# Mutating a minibinder against a PaaI family thioesterase

A phenylalanine stood out at this site on a Moraxellaceae PaaI family thioesterase: it offered a binder both backbone hydrogen bonds and an aromatic ring to lean on.

Target sequence: MEENRPNNRAAHINQLILEGIPASNASGFRVDQVDLPTVTCILPFHAKQIRPGNTISGPTMMMLADAAMYALILALDDTQRMSVTQDLHIHFLARPAAAQDLQAIVTLVKQGRRSVVMRVDIYSVASESEKKLVAFATGTYALVI

Starting 73-residue minibinder: RVNFEDAEASMRTSTKDGIIEVRLTVKYKDDDGRWVTRTRVATRSTSGDEGAVAFARRALRRALVLLFFRAFV

Modelled complex:
């Protein structure tokens, strides 16, 4: 295992997130694809070991948006493990369908010296070809200088 | 119980005098169809150690989940 280091940017970022946010392992959150200026993330619904029955979708989507923004920050600069959310605003547009995964697509809006502005679209995924926008967010990360 | 459809939430962090303040605001419709806004504030001390800041940030993310959940339950 130590000699098998894939050059996949998503795998590297997933490892950094696991180290920085241990709770992400329990949720099953992962970066699926890095294609700057965009990063695609997945939060599996109801992983059998990690979701008690009364999960509230609003808090889940807000945490997903923040994790997706952090993933984009690390994709831009993996020395920014200590960067922090300056602000996050989320609109809840629809209730995610039961038993569907959530997909977060985070896009770079502006990369400044001291901060990064991002947009996050959150989809409830029915299938490869069918997904519904359930939340939209904007946010800013403060960089470590 | 709150219907999250059309609701909004915002989180804002600031650091002043070695203290991280995290402010969570949620806007939603109550049972009468009226818009309600609720705000929770969490604070934690910081240190000059970057490791301690990372740990404090992770702890604040957990606290935001609990505060958000309590605001909607």

The binder's first strand paired with the target from Gln86 to that phenylalanine, Phe92, while its helix lay across target Met62, Met63 and Asp66. All structures and binding outcomes here were computed, not measured.

## A7H

Binder Ala7 made a backbone hydrogen bond with target Phe92. With histidine there, predicted affinity fell. His7 kept the bond and added contact with Phe92, but binder Arg57 and Arg61 lost interactions, suggesting that the larger side chain shifted the fit. Ala7 stayed.

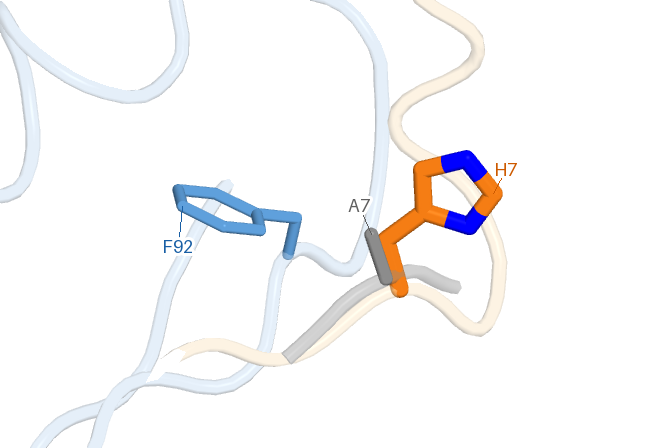
A7H beside target Phe92, with the old side chain gray, the new one orange and target residues blue. Throughout, dashed lines are the polar contacts of just the one model drawn; only those that persist from model to model count as bonds in the text.

## F4Y/E5N/R58H

Binder Phe4 rested on target Gly58, Glu5 grazed target residues 92–94, and Arg58 met target Gly20 and Ile21. Predicted binding was essentially unchanged. Tyr4 and Asn5 only brushed the target, His58 made no stable contact, and binder Arg61 lost its salt bridge to target Asp66. Those interactions seemed dispensable in this setting, but the mutant was not kept.

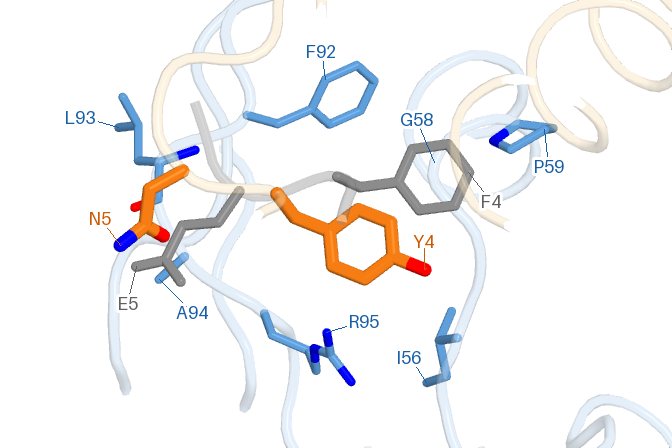
F4Y and E5N near target Gly58 and Phe92 through Arg95.

## F4Y/A9P/R61K

Besides Phe4, this mutant replaced binder Ala9, which touched target Met62 and Phe92 and paired with Ile90, and binder Arg61, which bonded to target Asp66 and Tyr141. It was a poorer predicted binder and was dropped. Tyr4 touched target Gly58 and Phe92, and Lys61 preserved the salt bridge, but binder residues 6–8 lost hydrogen bonds. Proline lacks a backbone NH and distorts strands, making Pro9 a plausible, though unisolated, cause.

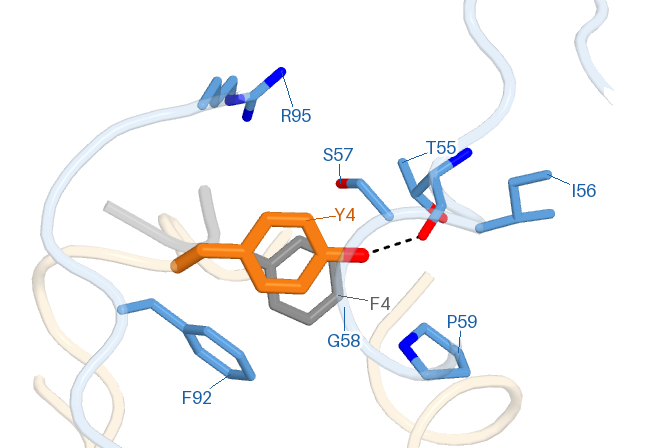
F4Y near target Gly58, Pro59, Phe92 and Arg95.

## F69S

Binder Phe69, late in the helix, lay against target Ile56. Serine left predicted affinity about level. Ser69 had no lasting contact, while binder Arg57 gained a salt bridge to target Asp66, perhaps compensating. Phe69 was retained.

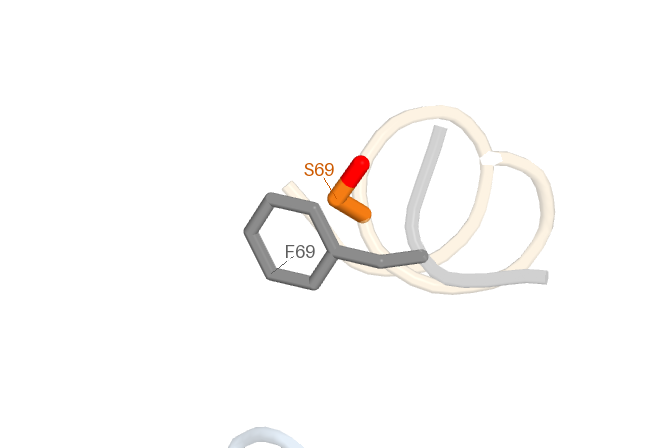
F69S, with the old binder laid onto the new pose and no target residue close enough to draw.

## E5Q

Binder Glu5 sat in a loop, skimming target Phe92, Leu93 and Ala94. Removing its charge made little difference to predicted binding. Gln5 was similarly peripheral, so the charge probably contributed little, and glutamate stayed.

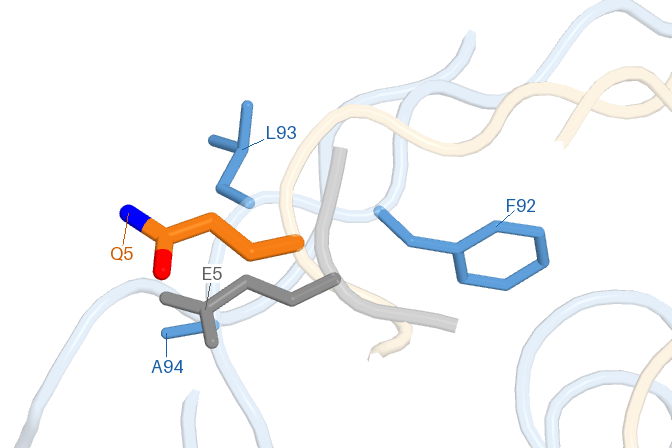
E5Q beside target Phe92, Leu93 and Ala94.

## F68A

Binder Phe68 covered target Gly58, Pro59, Met62 and Phe92. Predicted affinity held steady with alanine. Ala68 no longer reached the patch, but binder Val65 picked up target Met62 and binder Phe69 picked up Gly58, so neighbors apparently filled in. The mutation was not adopted.

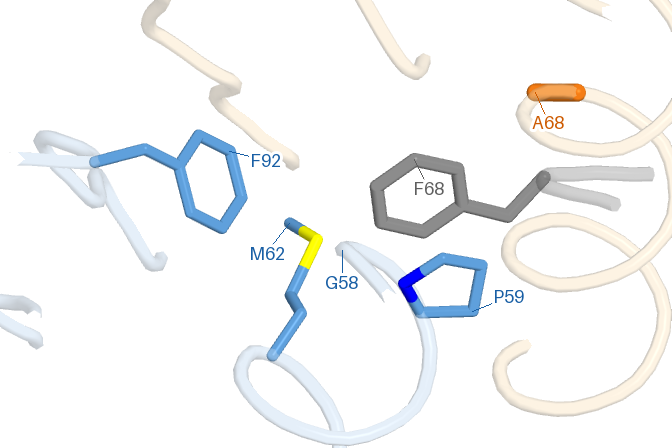
F68A beside target Gly58, Pro59, Met62 and Phe92.

## S10T

Binder Ser10, in the pairing strand, touched target His89. The threonine mutant was a comparable predicted binder. Threonine generally suits strands, but here it merely reproduced the contact, and the starting sequence remained the best design so far.

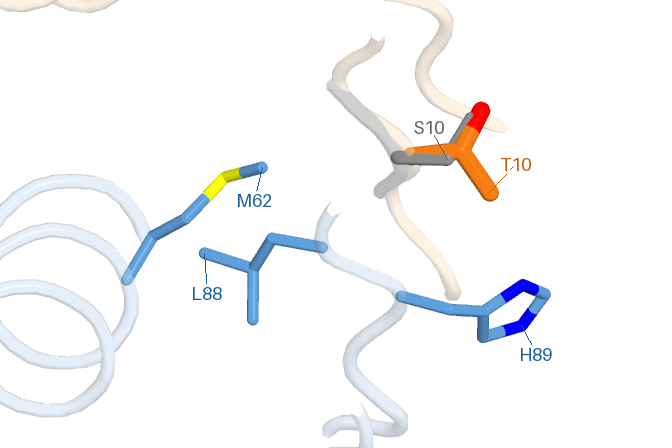
S10T near target Met62, Leu88 and His89.

## V73F

Val73, the binder's last residue, had no consistent contact with the target. Predicted affinity rose with phenylalanine, making this the best design so far. Phe73 made no consistent contact either. Elsewhere, binder Arg58 traded the backbone of target Gly20 for that of Ser83, and binder Arg62 and Val65 gained contacts with target Met63 and Met62, respectively. The effect may have been indirect; the contacts did not establish its cause.

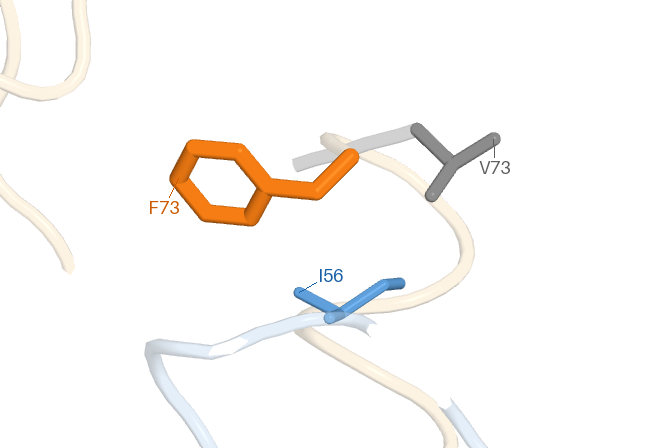
V73F near target Ile56, with the old binder laid onto the new pose.

## E5W/E8S/R12H

Binder Glu8 hydrogen-bonded to target His89 and leaned on His91, whereas binder Glu5 and Arg12 made only glancing contacts. Predicted binding was reduced, and the mutant was discarded. Trp5 and His12 remained marginal. Ser8 lost the His89 bond, probably being too short, and binder Asp6 lost its pairing with target Phe92. Either loss could have contributed.

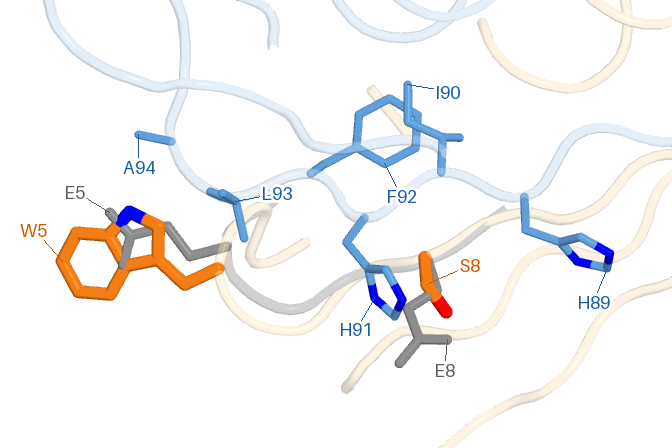
E8S and E5W along target His89 through Ala94.

## S10T with Phe73 present

Binder Ser10, next to target His89, was again changed to threonine. Predicted binding scarcely moved. This time Thr10 hydrogen-bonded to His89, but the bond brought no evident benefit, and serine was kept.

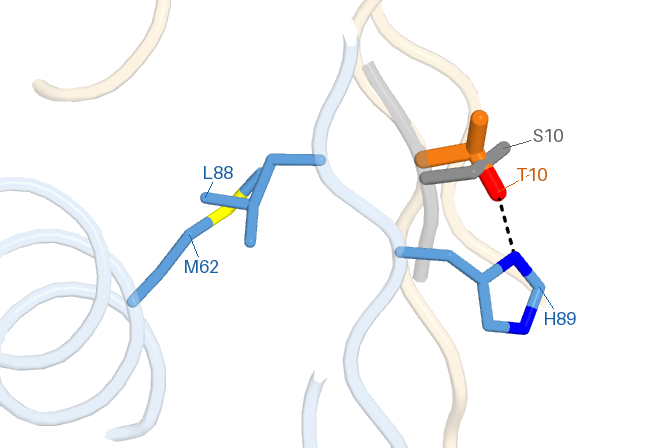
S10T beside target His89, with Met62 and Leu88.

## E8M/T13E/R58F

This mutant replaced three hydrogen-bonding binder side chains: Glu8 bonded to target His89, Thr13 to the backbone of target Thr85, and Arg58 to the backbone of target Ser83. Predicted affinity fell sharply, and none of the mutations was kept. All three bonds vanished, although Met8 still touched target His91, Glu13 still paired with target Gln86, and Phe58 met target Ile21. Nonpolar contact apparently could not make up for the combined loss.

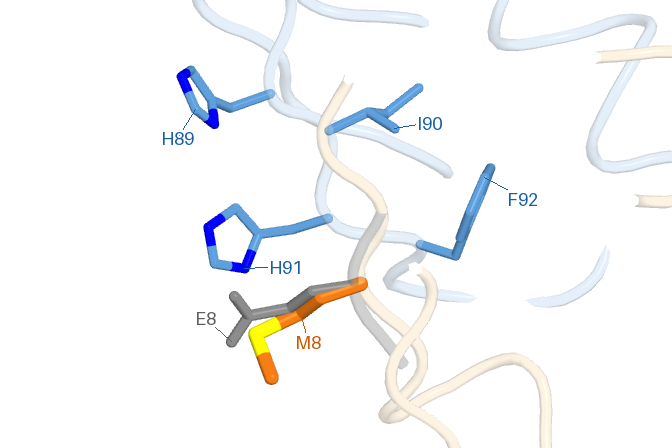
E8M beside target His89, Ile90, His91 and Phe92.

## F4H/E5K/A9N

Binder Phe4 by now nestled among target Gly58, Met61, Phe92, Ala94 and Arg95, with binder Glu5 at the fringe and Ala9 against target Met62 and Phe92. The mutant was a far poorer predicted binder and was rejected. It could not be placed reliably, so its contacts were uncertain. More polar side chains at positions 4 and 9 may have suited this largely hydrophobic patch badly.

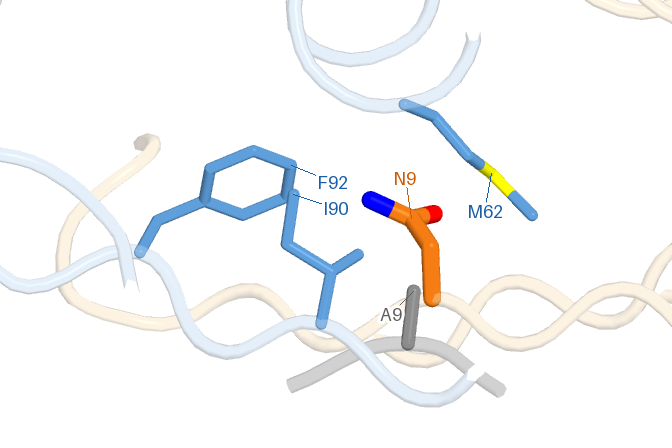
A9N near target Met62, Ile90 and Phe92.

## E8L

Here binder Glu8, the partner of target His89 and His91, was changed alone. Predicted affinity declined. Leu8 retained the His91 contact but could not hydrogen-bond to His89, and a new bond from binder Ser10 did not rescue it. Serine, methionine and leucine had all lost this bond in poorer predicted binders, suggesting that it mattered. Glu8 stayed.

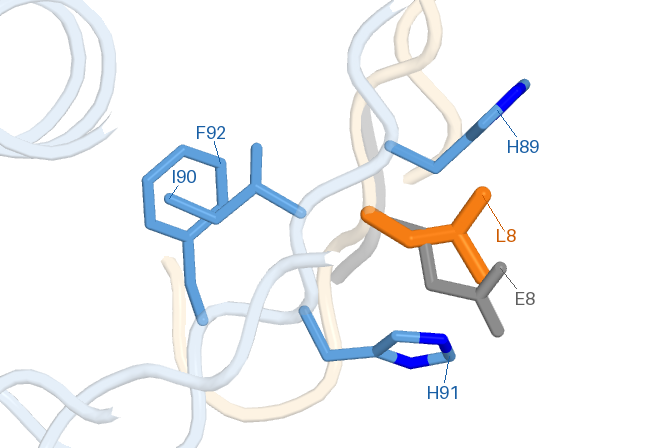
E8L beside target His89 and His91.

## R57L

Binder Arg57, on the helix, lay against target Val84. Leucine left predicted binding about the same. Leu57 preserved that contact, implying that arginine's hydrocarbon stem mattered more here than its charge. The mutation was not carried forward.

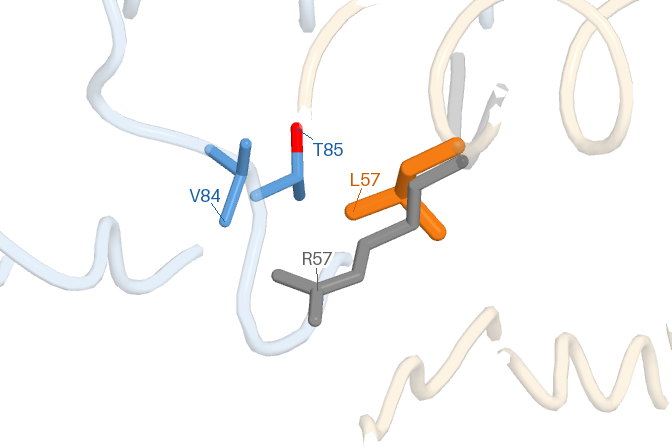
R57L beside target Val84 and Thr85.

## M11L/R57V/V65I

Binder Met11 paired through its backbone with target Leu88, Arg57 touched target Val84, and Val65 touched target Pro59 and Met62. Predicted binding improved, and this became the best design so far. Leu11 kept the pairing and gained target Met62, Val57 held Val84, and the larger Ile65 also reached target Met63. Binder Glu50 additionally met target Val144. Fuller packing around the methionines was a likely explanation, though no single mutation could be credited.

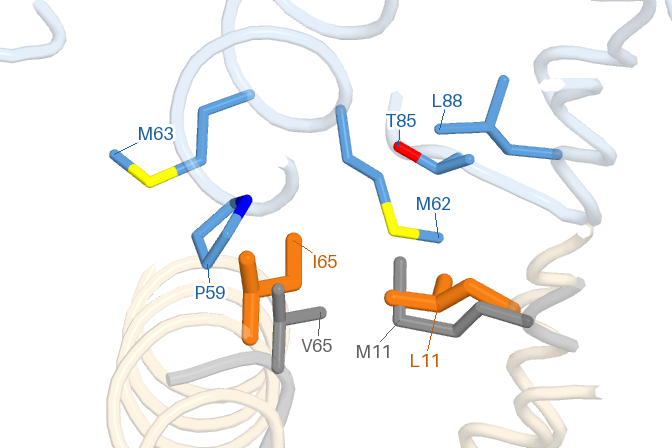
M11L and V65I around target Pro59, Met62, Met63, Thr85 and Leu88.

## E5M/L11I/R58L

Binder Glu5 now touched target Ala94, and Leu11 met target Met62 and Leu88. Binder Arg58 lay on target Ile21 and Tyr70 while bonding to the backbone of target Arg81 and Ser83. Predicted affinity dropped steeply, so the mutant was set aside. Ile11 kept leucine's contacts and Met5 only grazed the target, but Leu58 lost hold altogether. Losing arginine was the likeliest cause, though it was never tested alone. Histidine had been tolerated earlier, perhaps because Arg58 had not yet engaged Ser83.

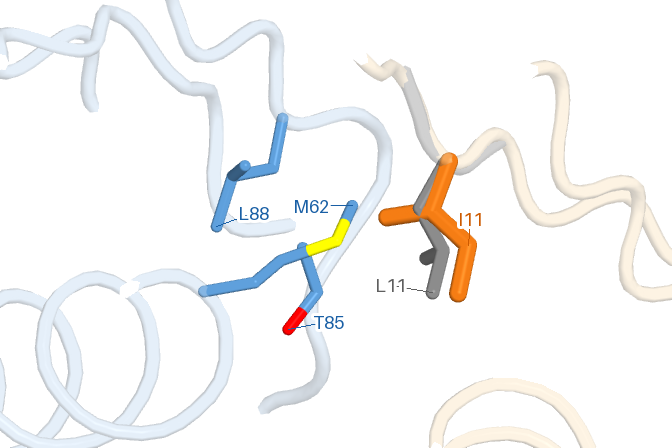
L11I near target Met62, Thr85 and Leu88.

## R61M

Binder Arg61 formed a salt bridge with target Asp66 and a hydrogen bond to target Thr85. The methionine mutant was a better predicted binder and was kept. Met61 gave up both bonds but packed against both residues. Burying a charge costs favorable interactions with water, and the salt bridge may not have repaid that cost, whereas methionine offered similar reach without charge.

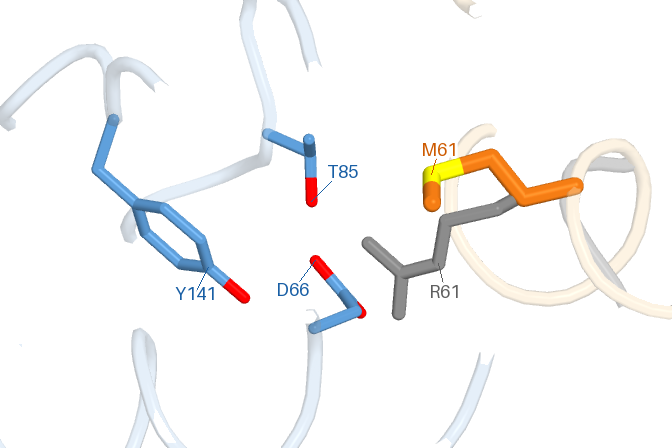
R61M near target Asp66, Thr85 and Tyr141.

## The best design overall

The best design combined M11L/R57V/R61M/V65I/V73F. It was a far better predicted binder than the start, with a confidently modelled interface.

Final sequence: RVNFEDAEASLRTSTKDGIIEVRLTVKYKDDDGRWVTRTRVATRSTSGDEGAVAFAVRALMRALILLFFRAFF

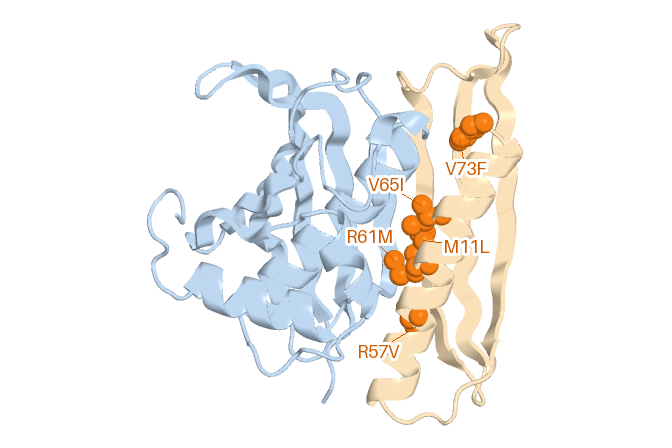
The final complex, with the target pale blue, the binder pale orange and the changed side chains as orange spheres.

## What this target wants

The predictions favored an intact binder strand, residues 6–13, paired with target Gln86, Leu88, Ile90 and Phe92. Along it, they favored small alanines at 7 and 9, glutamate at 8 for target His89, and leucine at 11 against target Met62. Thr13's bond to the target Thr85 backbone also appeared worth keeping.

On the binder helix, they favored methionine at 61 over target Asp66 and Thr85, isoleucine at 65 on target Pro59, Met62 and Met63, and arginine at 58 for the backbone of target Arg81 and Ser83. A nonpolar side chain sufficed at 57, against target Val84. Phenylalanine was preferred at 73 for unclear reasons. Positions 68 and 69 each tolerated trimming in the starting design, although Phe69 ultimately covered target Gly58, Pro59, Met62 and Phe92.

The predictions disfavored histidine at binder position 7 and removal of Glu8's hydrogen bond. Less certainly, because these came only in combinations, they disfavored proline or asparagine at 9, histidine at 4, and hydrophobic replacements for Arg58.